# Side-chain replacements in a nanobody against a Uma2 family endonuclease

The target is a Uma2 family endonuclease from Selenomonadaceae.

Target sequence: MYAIQEDPKIELIQGREIAMSPASIKHILIQRNLSGILWQFLRGKKCQVLTEAEVIFDEDNHFIPDLIVVCDPDKIKKNNIDGAPDFIVEVLSPSTHRRDITIKKEIYEKYGVKEYWIISPKDEAIEVYILRNGKYELDNIYHHFDEEDWAALSKSEKAEQQLSLKISLYDDLEIQVKEIFE

Starting nanobody, numbered sequentially along the chain: EVQLLESGGGEVQPGGSLRLSCAASGFTISDYQMSWYRQAPGKQREWVSTILKLGLILYAESVKGRFTISRDNAKNTLYLQMSSLRAEDTAVYYCATAPRFSAYIGPAYEDYWGQGTLVTVKP

In silico complex, binder last:
Amino acid sequence: MYAIQEDPKIELIQGREIAMSPASIKHILIQRNLSGILWQFLRGKKCQVLTEAEVIFDEDNHFIPDLIVVCDPDKIKKNNIDGAPDFIVEVLSPSTHRRDITIKKEIYEKYGVKEYWIISPKDEAIEVYILRNGKYELDNIYHHFDEEDWAALSKSEKAEQQLSLKISLYDDLEIQVKEIFE
Amino acid sequence: EVQLLESGGGEVQPGGSLRLSCAASGFTISDYQMSWYRQAPGKQREWVSTILKLGLILYAESVKGRFTISRDNAKNTLYLQMSSLRAEDTAVYYCATAPRFSAYIGPAYEDYWGQGTLVTVKP
Repeated sequence: MYAIQEDPKIELIQGREIAMSPASIKHILIQRNLSGILWQFLRGKKCQVLTEAEVIFDEDNHFIPDLIVVCDPDKIKKNNIDGAPDFIVEVLSPSTHRRDITIKKEIYEKYGVKEYWIISPKDEAIEVYILRNGKYELDNIYHHFDEEDWAALSKSEKAEQQLSLKISLYDDLEIQVKEIFE
Repeated sequence: EVQLLESGGGEVQPGGSLRLSCAASGFTISDYQMSWYRQAPGKQREWVSTILKLGLILYAESVKGRFTISRDNAKNTLYLQMSSLRAEDTAVYYCATAPRFSAYIGPAYEDYWGQGTLVTVKP
């Protein structure tokens, strides 16, 4: 059974034309939760949080990330973002190709996106990459555990978990991992 | 001067077939994404099908398996082969394009439109 696809969206990934698939409900909720947290925090501030906006890096690379934060108002155009956002979040879907994830990460690094998150709805995990000296370094992987899964962790495993995270852009915003996945 | 001219509309019985043509002038159709839209009386114009520059083809769910988009680059012409036609396919059909890549498909992102050709599927 095909998903209903009205007014489809298309990315260019190194010149390849890739049609976007409809998102699952879990994907939509993660995106909405994070967008809501950031929107509330960013009220009255310079930066804008946007979902599903076209970002044009160059002629061959036009992406539509699930969520971005853009702090340079000159990059915000009527119908797209012209140039690198400061922060990008991609939420994985079953249709996501590993090759495309790798290519996008390289493009984000090349154009200077300062922080990049890959969120797995299936694993309830957040991989955080931070740009240092022109290269992405994996900063941490955060997991959400429900009560049953948490109870099953050993004492040392629990001690290794960080239940909140920050975006490097803002020292005064602490985000609870469970709120992203609720 | 960019122009798009649709033809091939007409009256057809349910289950019948029609082929629509969209002759383009003023640009080379293989350089752009090309789309078909339709508008039934009292309804908003809706997307039907798109063929992208490198040949990726997309269909609205309502027409998938029944309609086929194609192009003939030598004739600079876009086609829509319609089969298994139903009463709900009755509409004015339009071809459309924009001279640049567009990440979004929809009437708001098209720059040039044809005049339309009427398809009527009789009860």

All structures and binding changes here are computed predictions, not measurements.

## Step 1: Alanine in place of Leu52, glycine in place of Leu54

With these two CDR2 replacements, predicted binding is stronger. Both leucines lie against target Glu17, and Leu52 also reaches target Ile10. Ala52 still touches Glu17, while Gly54 keeps only the backbone hydrogen bond to it.

Elsewhere, binder Leu56 gains target Ile10, binder Phe101 gains target Glu11, and binder Leu58 loses target Pro8. Less hydrophobic bulk beside a charged glutamate may let the loop settle better, though neither replacement can be credited alone. Both enter the baseline.

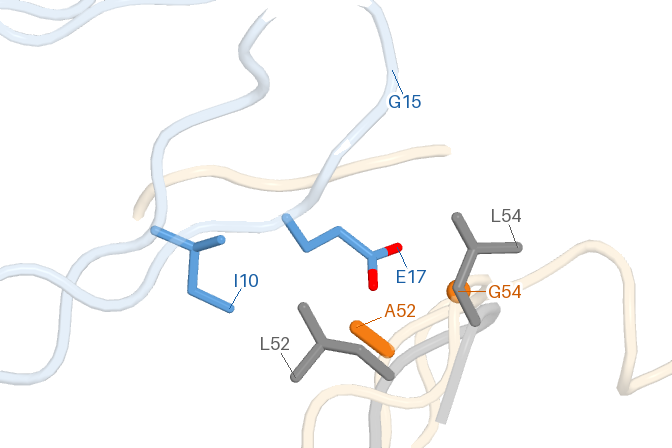
Alanine and glycine in place of Leu52 and Leu54, with old side chains gray, new ones orange, and target Ile10, Gly15 and Glu17 blue. In every panel, a dashed line is a polar contact in that particular model; only those that persist from model to model count as bonds in the text.

## Step 2: Asparagine in place of Gly55, valine in place of Ile57

This pair comes out far behind the baseline in the prediction. Binder position 55 only grazes target Glu17 with either residue, and position 57 makes no lasting contact. Binder Phe101 loses target Glu11, but the contacts hardly explain so large a drop. Glycine may permit a turn that other residues adopt less easily.

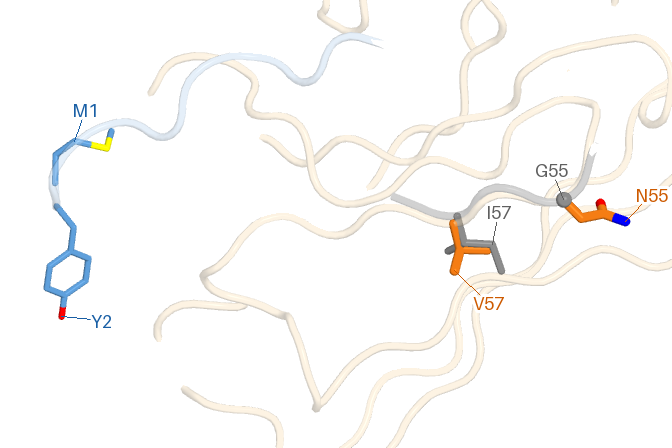
Asparagine and valine in place of Gly55 and Ile57, with target Met1 and Tyr2.

## Step 3: Glycine in place of Ala103

The modelled interaction gets much weaker. Ala103, in CDR3, forms a backbone-to-backbone hydrogen bond with target Ile10 and nestles against target Glu54 and Ile64. Glycine keeps that bond and adds a backbone bond to Glu54, but loses the packing. The alanine methyl probably fills a small space, and it may also restrain the loop.

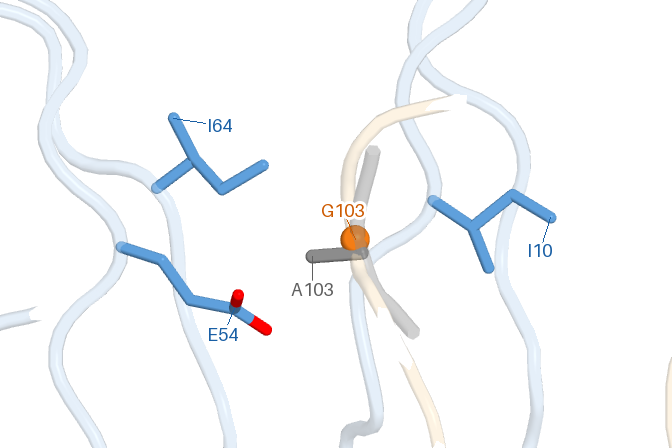
Glycine in place of Ala103, beside target Ile10, Glu54 and Ile64.

## Step 4: Leucine in place of Gly54, glycine in place of Ala103

The variant underperforms the baseline in silico. Gly103 again gives up the packing against target Glu54 and Ile64. Binder Leu54 rests against target Glu17, and binder Gly55 and Leu56 add backbone bonds to that residue, while Ala52 loses touch with it.

The setback is smaller than with Gly103 alone, so leucine at binder position 54 need not be harmful in itself. That is a reason not to credit step 1 to its glycine.

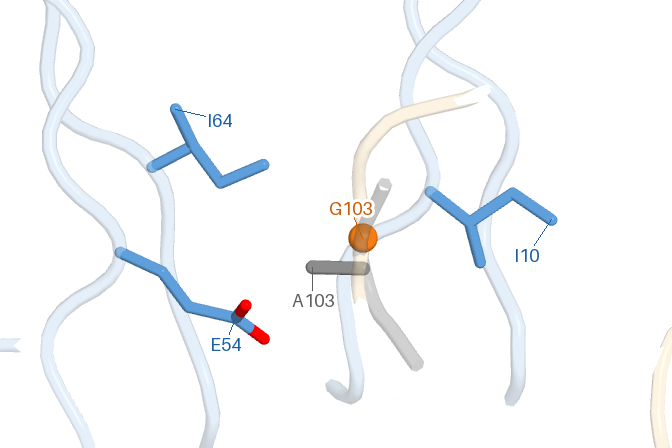
Glycine in place of Ala103 in the double variant, with target Ile10, Glu54 and Ile64.

## Step 5: Valine in place of Leu58, asparagine in place of Phe101

Predicted binding is much weaker. In the baseline, Leu58 touches target Ile10, and the Phe101 ring spreads over target Ile10, Glu11, Leu12 and His62. The shorter valine only brushes target Ala19, and the small, polar asparagine scarcely reaches target Glu54 and His62. Both replacements strip nonpolar cover from Ile10, a plausible cause whose two parts cannot be separated here.

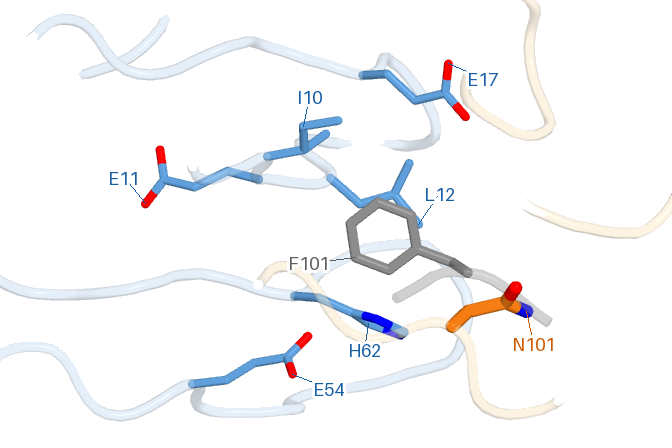
Asparagine in place of Phe101, with target residues including Ile10, Glu11, Leu12 and His62.

## Step 6: Glycine in place of Ala108

By the model, this variant is far less likely to bind. Neither residue holds a contact with the target, yet the binder shifts, and its Tyr104 loses both packing and a backbone hydrogen bond with target Glu54. Glycine allows many more backbone conformations than alanine, so the replacement may loosen the shape of CDR3.

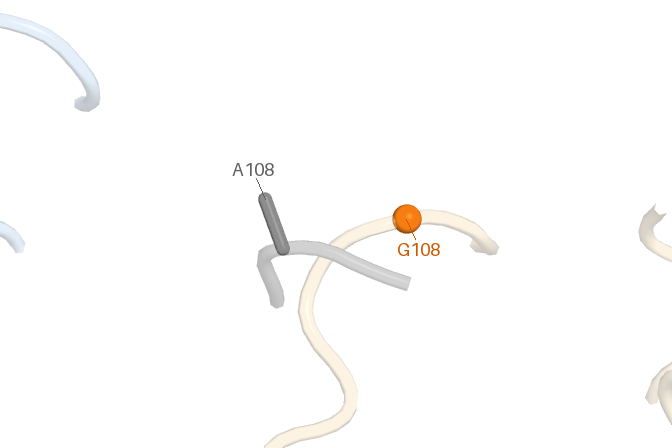
Glycine in place of Ala108, with the old binder laid onto the new pose and no target residue near enough to draw.

## Step 7: Arginine in place of Gly54, alanine in place of Ile105

The combination falls far behind in the prediction. Arg54 makes many contacts on the target: it lies along Leu12 and Glu17, hydrogen-bonds to the backbones of Gly15 and Glu59, and forms a salt bridge with Asp60. Ala105 keeps the isoleucine's contacts with target Pro8 but no longer reaches target Ile10.

The binder also moves, and its Phe101 comes off target Ile10 and Glu11. New polar contacts apparently cannot make up for the disturbed packing, although either replacement could cause the movement.

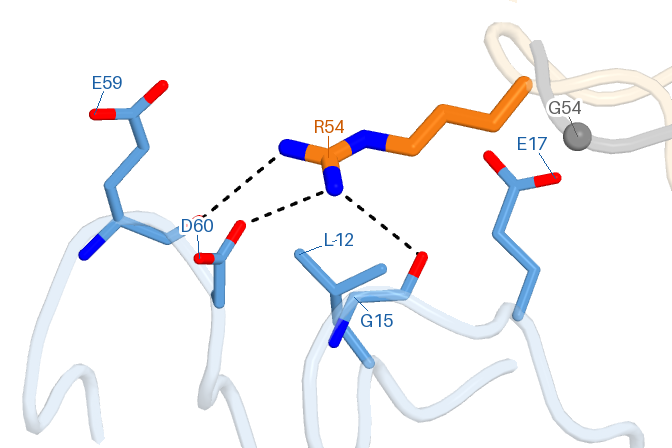
Arginine in place of Gly54, with target Leu12, Gly15, Glu17, Glu59 and Asp60.

## Step 8: Tyrosine in place of Phe101

The modelled interaction gets weaker. Tyrosine hydrogen-bonds to the backbone of target Ile10 and stays against target His62, but loses the phenylalanine's packing with target Ile10, Glu11 and Leu12. Accommodating the extra hydroxyl probably draws the ring off a largely nonpolar patch, at a cost that the new bond does not repay.

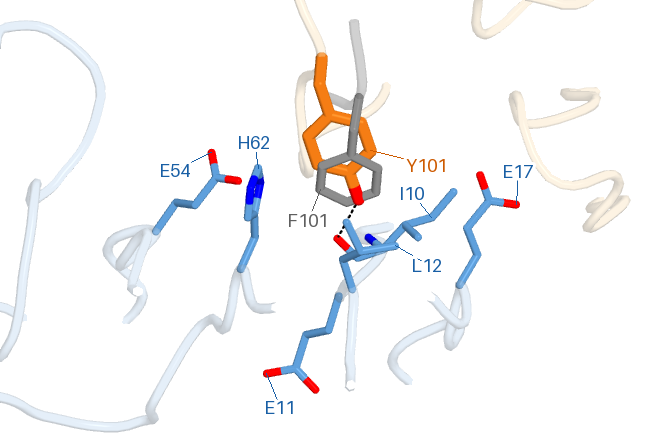
Tyrosine in place of Phe101, near target Ile10, Glu11, Leu12 and His62.

## Step 9: Glutamate in place of Tyr104

This replacement underperforms badly in silico. Tyr104 lies against target Lys9 and Glu54 and hydrogen-bonds to the backbones of target Glu52 and Glu54. Glutamate loses these contacts, only skimming target Pro8 and Lys9 as the binder shifts. The lysine might seem a natural partner, but the two target glutamates probably repel another negative charge, and the ring's packing surface is gone.

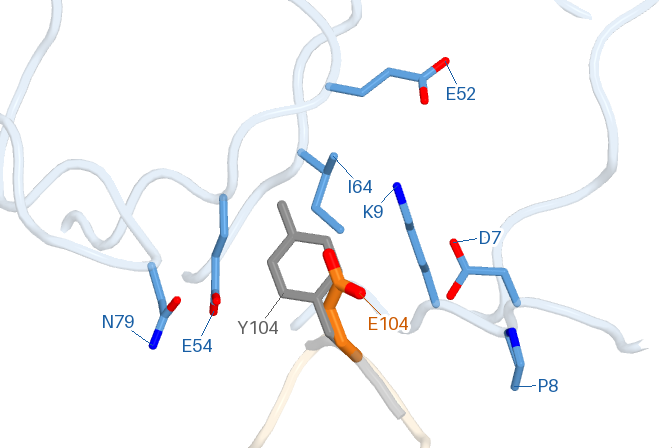
Glutamate in place of Tyr104, with target residues including Pro8, Lys9, Glu52 and Glu54.

## Step 10: Arginine in place of Lys53, tryptophan in place of Ala103

Predicted binding is far weaker. The model cannot place this binder reliably, so there are no new contacts to read. In the baseline, Lys53 bonds to target Glu17 through its backbone, which arginine could also do. Tryptophan is the likelier problem, being probably too large for the alanine's space beside target Glu54 and Ile64, but it is not tested alone.

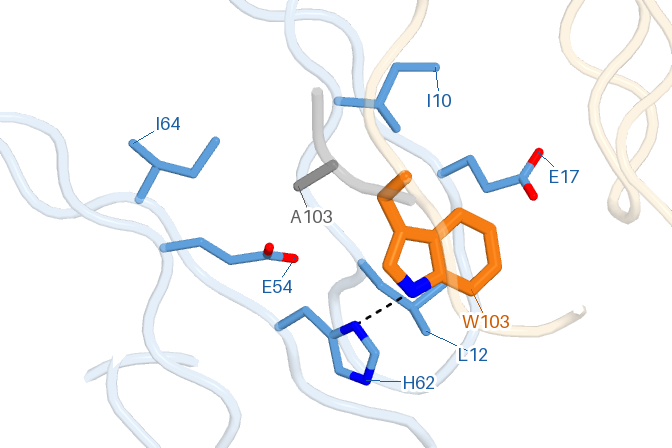
Tryptophan in place of Ala103, with target residues including Ile10, Glu54 and Ile64.

## Step 11: Glutamate in place of Ile105

The model rates this variant much less likely to bind. Ile105 hydrogen-bonds to target Pro8, backbone to backbone, and its side chain covers target Pro8 and Ile10. With glutamate, no dependable arrangement emerges. Burying a carboxylate against those nonpolar residues would remove its water without supplying a partner, which may explain the result.

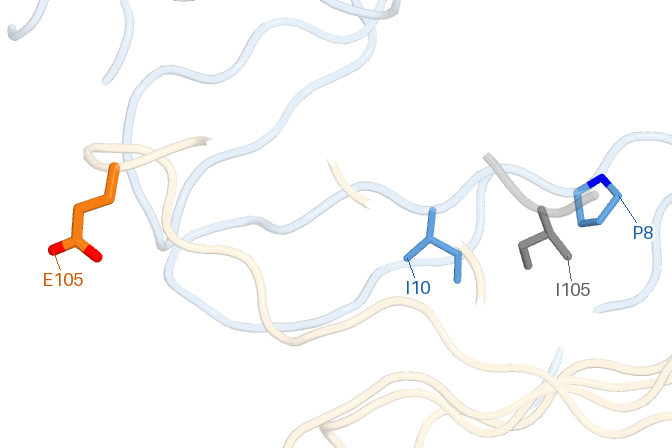
Glutamate in place of Ile105, laid onto the baseline pose beside target Pro8 and Ile10.

## Step 12: Tyrosine in place of Ile105

Tyrosine comes out far behind the baseline in the prediction. The binder's placement is again uncertain, so charge cannot be the only difficulty at this position. The space by target Pro8 and Ile10 seems to suit a branched aliphatic side chain better than a long ring with a polar tip. That reading also fits step 7, where alanine falls short of Ile10.

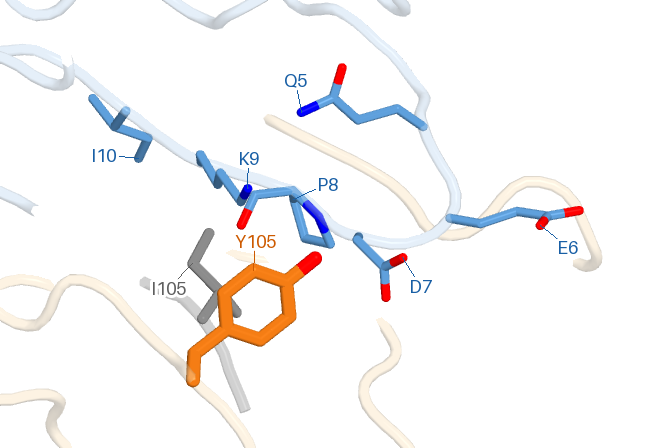
Tyrosine in place of Ile105, laid onto the baseline pose along target Gln5 through Ile10.

## Step 13: Isoleucine in place of Ser102, glycine in place of Ala103

The modelled interaction weakens sharply. Ser102 has only a glancing contact with target Ile10, and isoleucine does no more with target Glu54. Gly103 keeps its backbone bond to Ile10 but loses the packing against target Glu54 and Ile64, and the binder shifts. Extra bulk next door does not appear to substitute for the alanine methyl.

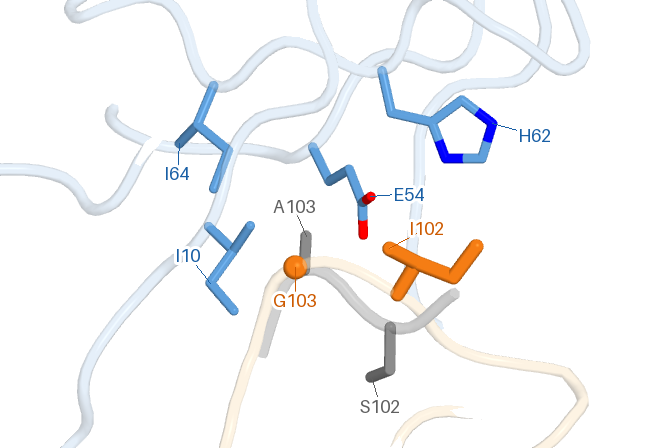
Isoleucine and glycine in place of Ser102 and Ala103, with target Ile10, Glu54, His62 and Ile64.

## Step 14: Phenylalanine in place of Leu58

In silico, the variant underperforms by a wide margin. Leu58 sits against target Ile10, whereas the phenylalanine variant finds no trustworthy position. Both side chains are hydrophobic, so shape is the likely issue. A rigid ring may not fit where binder Leu56, Phe101 and Ile105 already crowd around the same isoleucine.

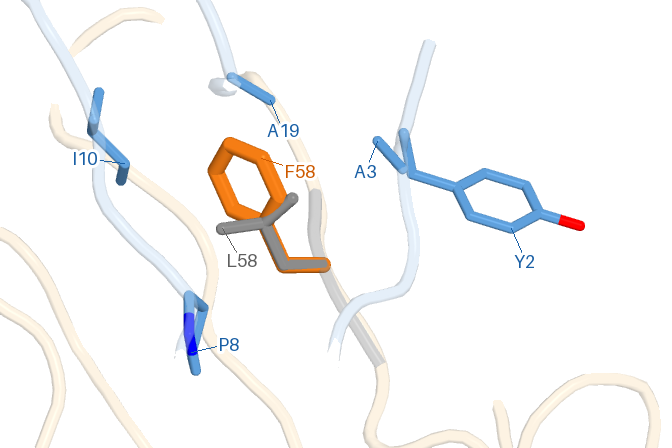
Phenylalanine in place of Leu58, laid onto the baseline pose near target Pro8, Ile10 and Ala19.

## Step 15: Histidine in place of Tyr104

Histidine comes out ahead in the prediction. It keeps the packing against target Lys9 and the hydrogen bond to the backbone of target Glu52, while giving up the tyrosine's contacts with target Glu54. Binder Ala103 now makes a backbone bond to Glu54, and binder Tyr109 meets target Asn79.

A smaller ring that can still donate a hydrogen bond may let its neighbours settle closer, without the negative charge tried in step 9. His104 joins Ala52 and Gly54 in the baseline.

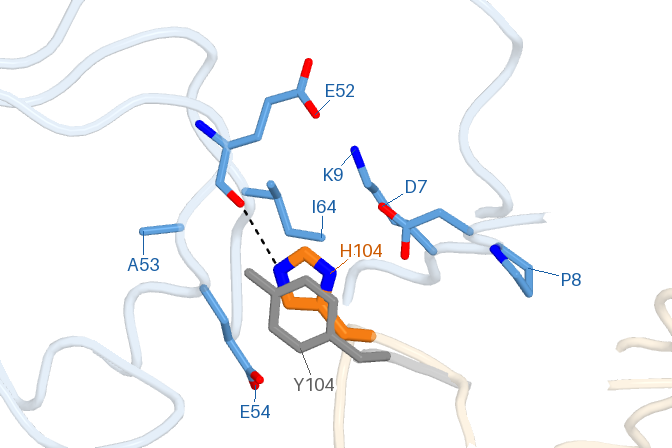
Histidine in place of Tyr104, with target residues including Lys9, Glu52 and Glu54.

## Step 16: Asparagine in place of Leu56

Against the new baseline, predicted binding is much weaker. Leu56 spans target Ile10, Glu17 and Ala19, and with asparagine the model no longer settles on a convincing complex. The two side chains are similar in size, which suggests that this spot needs the leucine's nonpolar surface.

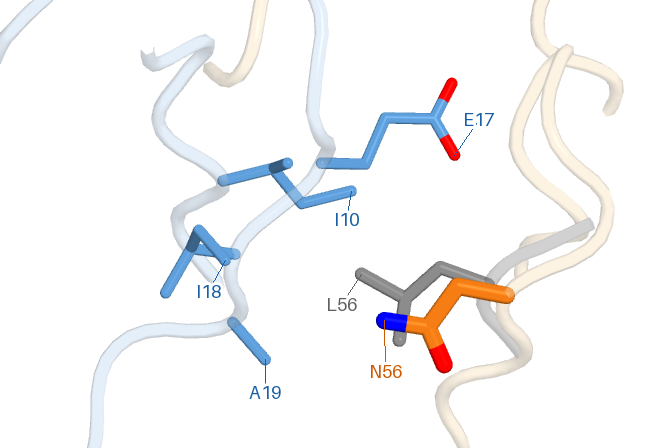
Asparagine in place of Leu56, laid onto the baseline pose with target Ile10, Glu17, Ile18 and Ala19.

## The resulting design

The best design carries alanine in place of Leu52, glycine in place of Leu54 and histidine in place of Tyr104. It comes out far ahead of the starting nanobody in the prediction, with moderate confidence in its modelled interface.

Final sequence: EVQLLESGGGEVQPGGSLRLSCAASGFTISDYQMSWYRQAPGKQREWVSTIAKGGLILYAESVKGRFTISRDNAKNTLYLQMSSLRAEDTAVYYCATAPRFSAHIGPAYEDYWGQGTLVTVKP

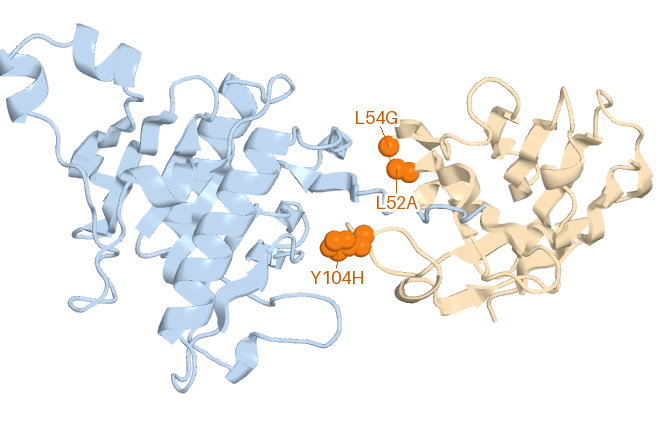
The final complex, with the target pale blue, the binder pale orange and the side chains that differ from the start as orange spheres.

## What this target wants from a binder

The predictions favor close nonpolar packing around target Ile10. The binder supplies it with leucines at 56 and 58, phenylalanine at 101 and isoleucine at 105. Backbone hydrogen bonds hold this cluster in register, joining binder Ala103 and Ile105 to target Ile10 and Pro8, and binder Lys53 and Gly54 to target Glu17.

Around that core, the model prefers small residues at binder positions 52 and 54, taken as a pair. It also favors alanine at 103, against target Glu54 and Ile64, and a hydrogen-bonding ring at 104, with histidine ahead of tyrosine.

The predictions argue against polar or bulkier side chains in the nonpolar cluster, negative charge at binder position 104, and glycine at 103 or 108. They also favor leaving binder Gly55 and Ile57 as they are. In these models, extra hydrogen bonds or a salt bridge do not rescue a variant that gives up its core packing.